Interviewer: The target is a plasmid pRiA4b ORF-3 family protein from an Actinomycetes bacterium.

Target sequence: MAAETYVFRAGLGGFRGVSRKLAVRNDETLADLHQLLQFAFEWDDDHLYSFWLSGTFWDRQPGSEYTCPSPWPEPGVRSARVRLDRLGLRVGQKIAYVFDFGDEWRVRLTLAEIRPASAGACPPILDSRGEAPPQYGYDDEELAETA

Starting minibinder: QTAEERELRQRWYEKGGELLGDFSPELRQALFAILEQEGPDAVAEALEELDLDLSPEDMRALMKIVRQMYHYLKARQ

Designer: Every structure and every effect on binding discussed here comes from a computer model's assessment of the interface, not from measurement.

Interviewer: The first round changes the binder with R9Q, F32W and Y72T, in helices 1, 2 and 4. What happens?

Designer: Predicted affinity decreases. The changes remove a positive charge, enlarge one aromatic side chain and replace another with a small polar one. The model cannot place either design reliably on the target, so no contacts explain the drop. The starting design remains the running best.

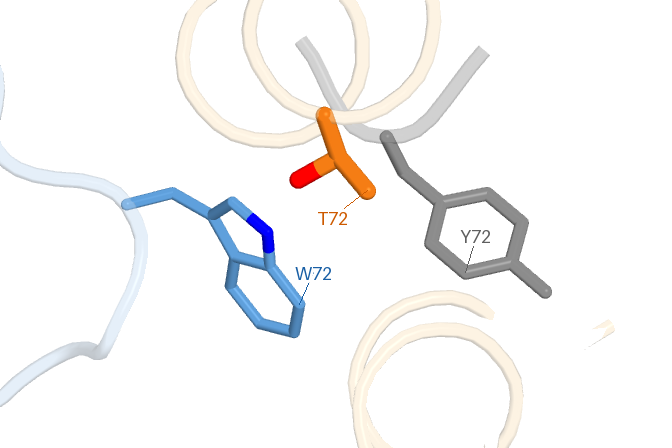
Y72T near target W72, with the old binder laid onto the new pose, the old side chain in gray, the new one in orange and target residues in blue. Each close-up shows one of several predicted models, with close polar atoms joined by dashes; a bond that most other predictions lack is treated as absent in the text.

Interviewer: What about L20F in helix 1, with M69E and L73Y in helix 4?

Designer: That variant is inferior to the start by the score. Two leucines become aromatic and a methionine becomes acidic, but its placement is still uncertain, so I can't single out a cause.

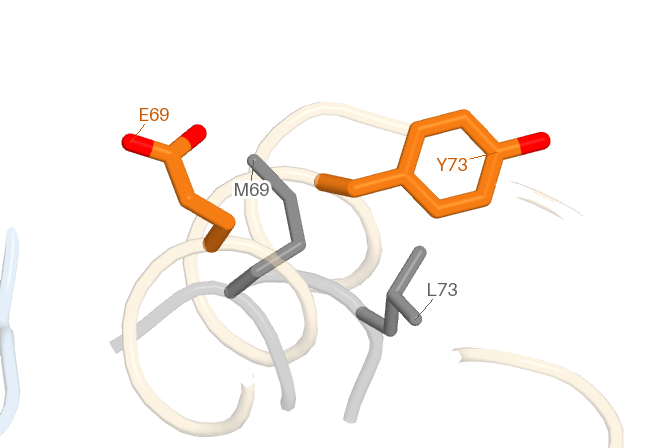
M69E and L73Y, with the old binder laid onto the new pose and no target residue near enough to draw.

Interviewer: And L73A with R76Q, both in helix 4?

Designer: The pair is predicted to be deleterious. It trims a hydrophobic side chain and removes a positive charge, again without a trustworthy binding mode to interpret.

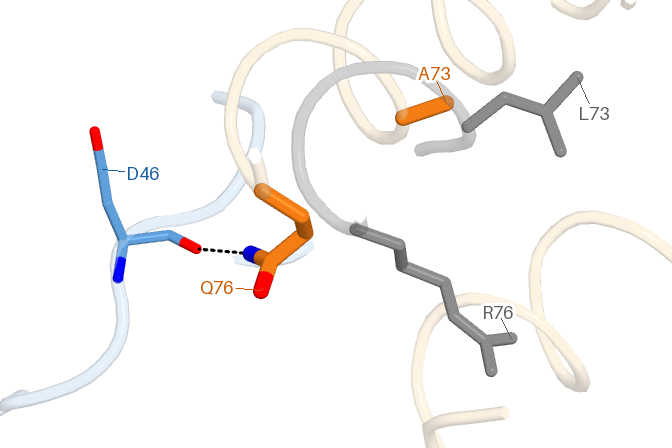
R76Q and L73A with target D46, the old binder laid onto the new pose.

Interviewer: How does Q68E do alone?

Designer: Predicted affinity is lower. This helix 4 change adds a negative charge while keeping nearly the same shape. With the docking unresolved, it tells us only that glutamate does not help this particular sequence.

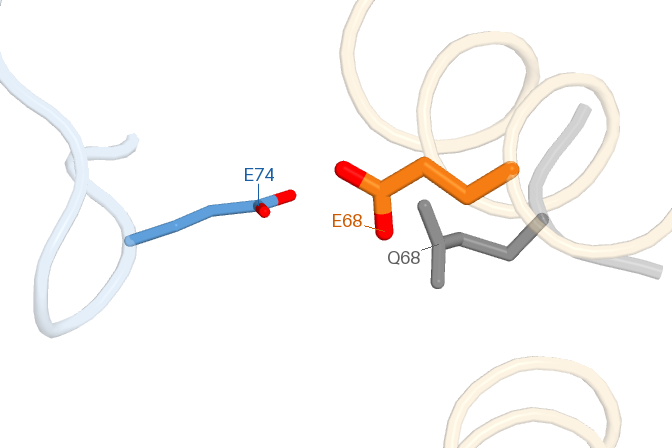
Q68E with target E74, the old binder laid onto the new pose.

Interviewer: Suppose it is Q68M instead, along with Q10K in helix 1?

Designer: That design is predicted to bind more weakly too. One glutamine turns hydrophobic and the other positive, and there are still no dependable contacts to say why it loses. None of the changes so far is kept.

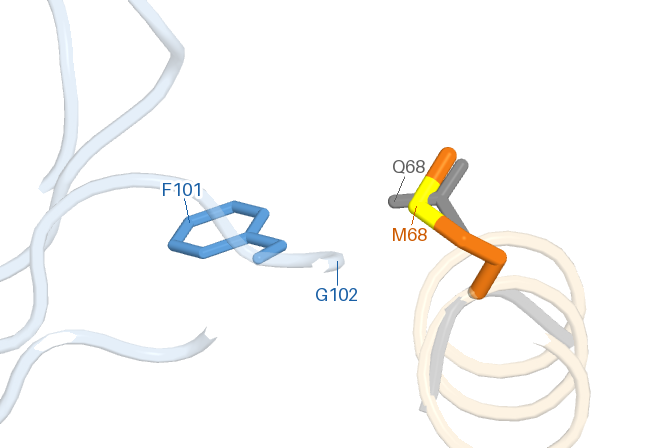
Q68M with target F101 and G102, the old binder laid onto the new pose.

Interviewer: What does F32R do, in helix 2?

Designer: Predicted affinity increases, and the binder now has a confident pose. Its R32 lies against target W72 and forms a salt bridge with target E74. Arginine seems well suited to that loop, since it can rest along an aromatic ring while pairing its charge with a nearby acid. As the only change, it earns the credit, and this becomes the running best.

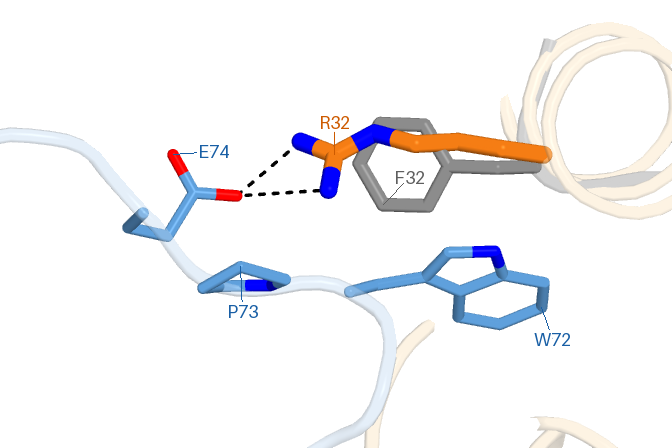
F32R beside target W72, P73 and E74.

Interviewer: On that background, how do L35I in helix 2 and H71W in helix 4 fare?

Designer: Together they are predicted to be neutral. Isoleucine touches target W72 as leucine does, and tryptophan sits against target F101 and G102 as histidine does, so the larger ring finds no new partner. Some contacts elsewhere disappear, including a hydrogen bond from binder Q68 to the backbone of target L48. The running best is unchanged.

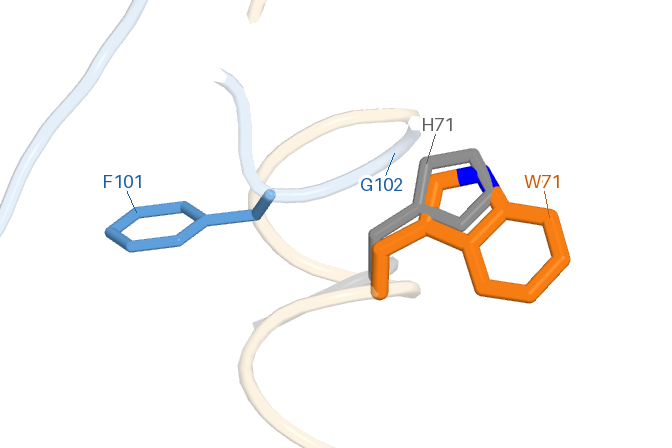
H71W beside target F101 and G102.

Interviewer: Next is G17M in helix 1, combined with Q68E.

Designer: This pair is superior by the score, and both are carried forward. Binder G17 only grazes target P71, whereas methionine packs against target S70 and P71. Binder E68 keeps the glutamine's hydrogen bonds to target H47 and to the backbone of L48 and F101, but loses the one to D100 and puts a like charge beside that acid. Binder Q10 also gains a hydrogen bond to the backbone of target D44, while binder R9 loses its packing there. Methionine filling empty space is a plausible reason for the gain, but it is not isolated. Q68E's earlier loss, in a design with no settled pose, doesn't tell us its effect here.

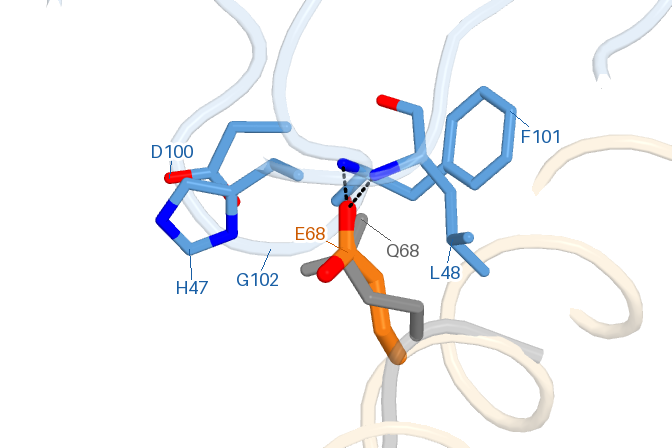
Q68E among target H47, L48, D100, F101 and G102.

Interviewer: What comes of Q10V and L20Q in helix 1, plus V66K in helix 4?

Designer: Predicted affinity decreases sharply, and the model no longer settles on a pose. In the running best, binder Q10 hydrogen-bonds to the backbone of target D44, which a valine side chain cannot do. Binder L20 packs against target P71 and W72, and binder V66 just brushes W72. Polar groups may suit that hydrophobic patch poorly, though any of the three changes could be responsible.

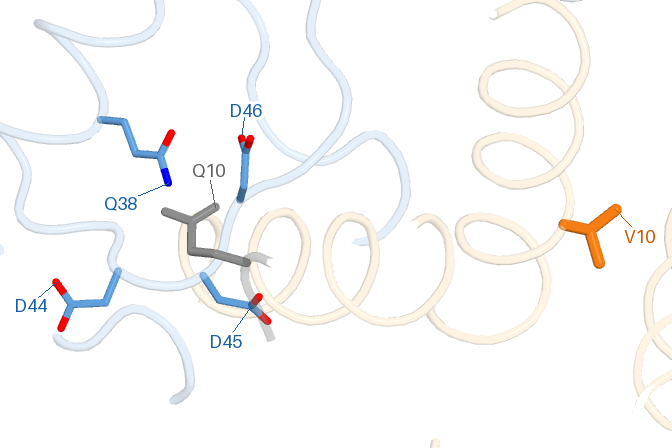
Q10V with target Q38, D44, D45 and D46, the variant laid onto the earlier design's pose.

Interviewer: And Q1S, at the binder's N-terminus?

Designer: Predicted affinity is essentially unchanged. Neither glutamine nor serine makes a consistent contact with the target from this loop position, and the change is not kept.

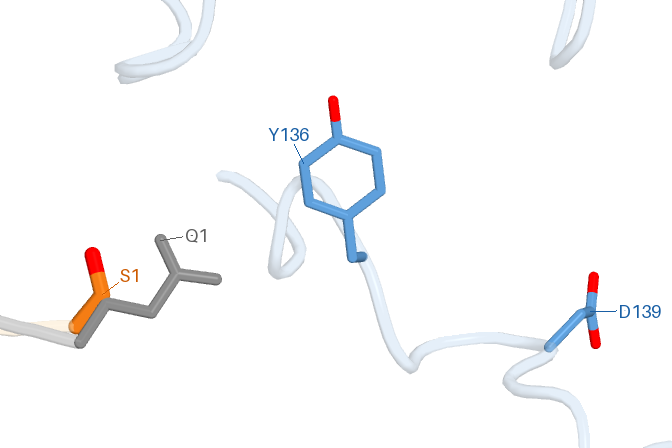
Q1S with target Y136 and D139.

Interviewer: How about R32V with V66L?

Designer: The variant is predicted to bind far more weakly, and its placement becomes unreliable. Valine has neither the reach nor the charge with which binder R32 engages target W72 and E74. That fits the earlier gain from arginine, although V66L also adds bulk near target W72 and may contribute. We stay with the running best.

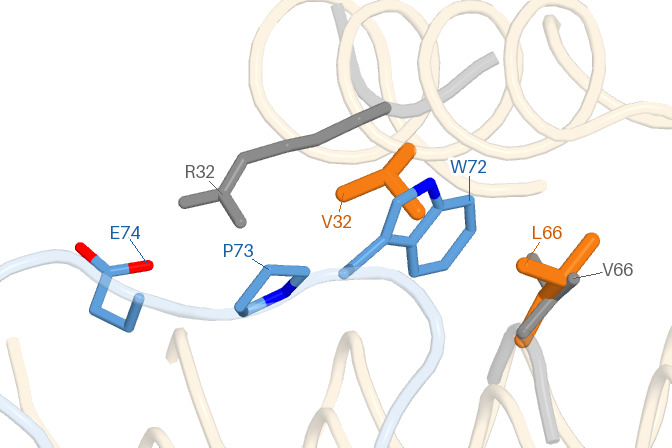
R32V and V66L with target W72, P73 and E74, the variant laid onto the earlier design's pose.

Interviewer: The next round puts two aromatics in helix 4, E68F and M69Y.

Designer: By the score, it is inferior. Binder F68 still packs against target H47 and L48, but loses all of the glutamate's hydrogen bonds and its packing with target D100 and F101. Binder Y69 keeps the methionine's contacts with target L48 and W72, and adds hydrogen bonds to target E74 and the W72 backbone. Binder Q10's bond to target D44 also goes. My inference is that the lost polar network outweighs what tyrosine adds. Neither change is kept.

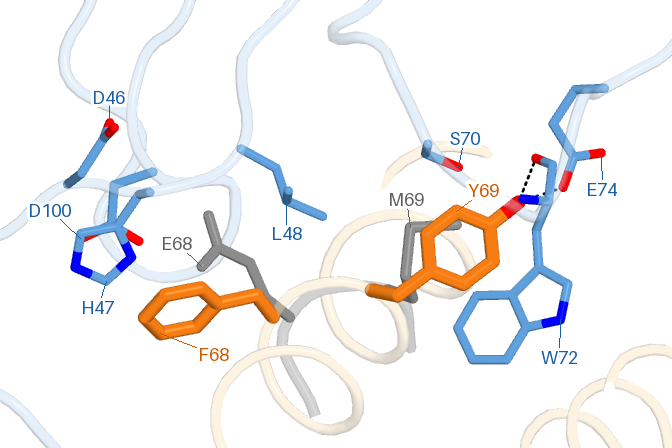
E68F and M69Y among target D46, H47, L48, S70, W72, E74 and D100.

Interviewer: What if Q1S is paired with P25E in helix 2?

Designer: Predicted affinity is higher, and this is the new running best. Binder S1 now hydrogen-bonds to target D44, and binder M69 gains packing against target P71. Since Q1S alone is neutral, P25E appears to make the difference, alone or together with the serine. Yet position 25 has no stable target contact as either residue. Replacing proline might subtly alter the helix, but the contacts don't establish that.

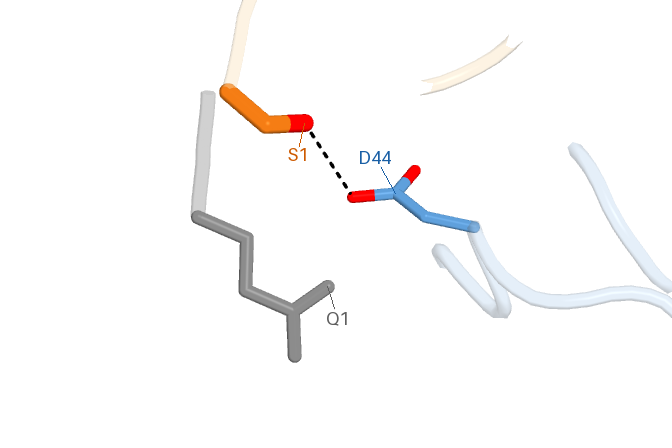
Q1S beside target D44, with the old binder laid onto the new pose.

Interviewer: Then R32F and Q37E in helix 2, with H71Y in helix 4?

Designer: They are predicted to be deleterious, so they are dropped. Binder F32 still packs against target W72, but the salt bridge to target E74 is gone. Position 37 stays out of steady contact, and binder Y71 meets target F101 and G102 just as histidine does. Elsewhere, binder R6 gains a salt bridge with target D44, and binder R28 gains contact with target P71 as binder M69 loses it. Losing arginine's charge is the likeliest cause, in line with the other rounds at position 32.

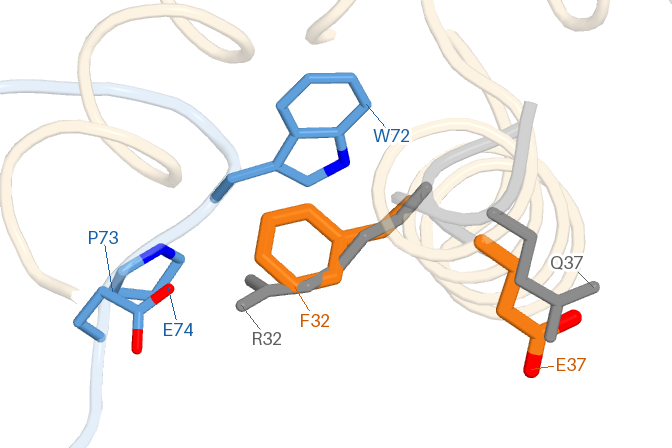
R32F and Q37E with target W72, P73 and E74.

Interviewer: What about G21M in helix 1, with L73M and A75R in helix 4?

Designer: Predicted affinity increases greatly, and all three are kept. Binder M21 reaches target S70 and P71, where glycine has no steady contact. Binder M73 packs against target W72, whereas leucine only skims target E74. Binder R75 keeps alanine's contact with target W58 and adds a salt bridge to target E104, despite the like charge of target R106 nearby. Binder R9 also trades its contact with target D45 for a salt bridge to D44 and packing against D46 and Y136. Added packing and charge pairing both probably help, but I can't divide the credit.

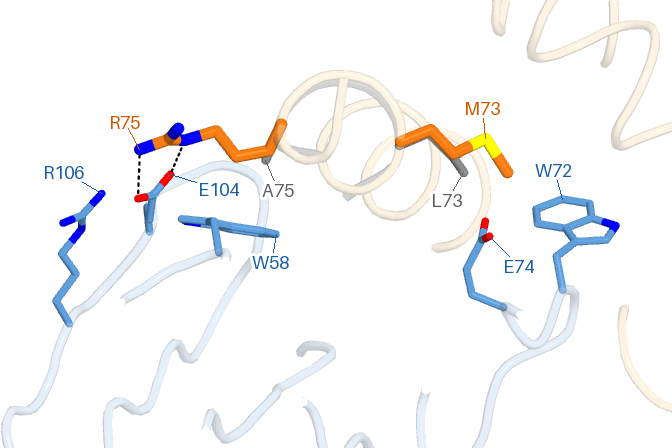
A75R and L73M among target W58, W72, E74, E104 and R106.

Interviewer: And E68Q together with R75A?

Designer: That design is far inferior by the score, and the running best stands. Binder A75 still touches target W58 but cannot pair with target E104. Binder Q68 keeps the backbone hydrogen bonds and swaps the one to target H47 for one to D100, removing the like-charge clash but losing packing against F101. Binder R9 loses contact with target D46 and Y136, and binder Q10 loses its bond to target D44. The result supports a role for R75, though E68Q may share the blame.

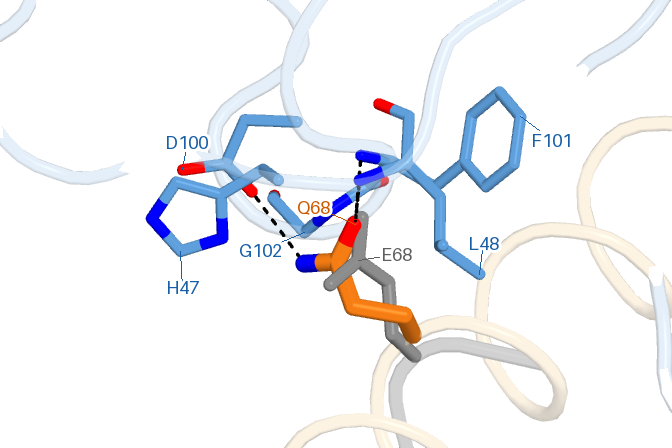
E68Q among target H47, L48, D100, F101 and G102.

Interviewer: Which design is best overall?

Designer: The one carrying Q1S, G17M, G21M, P25E, F32R, Q68E, L73M and A75R. It has a confidently modelled interface and is predicted to bind far more tightly than the start.

Final sequence: STAEERELRQRWYEKGMELLMDFSEELRQALRAILEQEGPDAVAEALEELDLDLSPEDMRALMKIVREMYHYMKRRQ

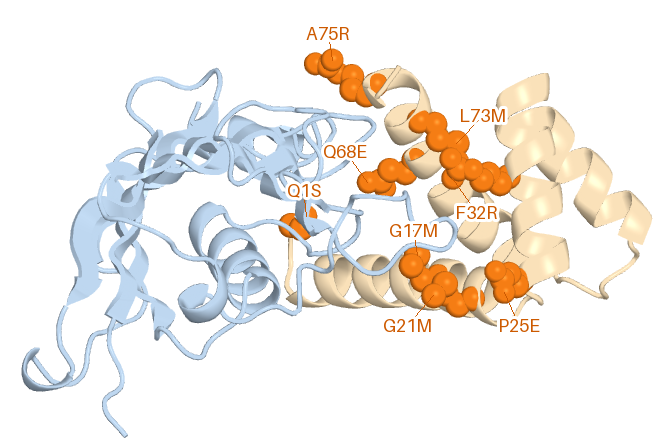
The whole final complex, with the target in pale blue, the binder in pale orange and the side chains that differ from the start as orange spheres.

Interviewer: What does this target want from a binder?

Designer: The predictions favor arginines placed where an aromatic ring lies near an acid. Binder R32, against target W72 and E74, is the best supported. Binder R75, against target W58 and E104, follows the same pattern, as does binder R76, which packs on target W58 and pairs with E65.

They also favor hydrophobic side chains around target P71 and W72, supplied by binder M17, L20, M21, L35, M69 and M73. Binder position 68 appears to need hydrogen bonding to target H47 and the nearby backbone, while binder S1, R9 and Q10 offer polar partners to target D44. Binder Y13 covers target D46 to L48, and binder Y72 packs against target W58 and F101.

The predictions argue against removing the charge at binder positions 32 or 75, putting phenylalanine at 68, or making 20 and 66 polar, and larger rings at 71 show no benefit. Most of that evidence comes from combined changes, so it is less certain for any single position.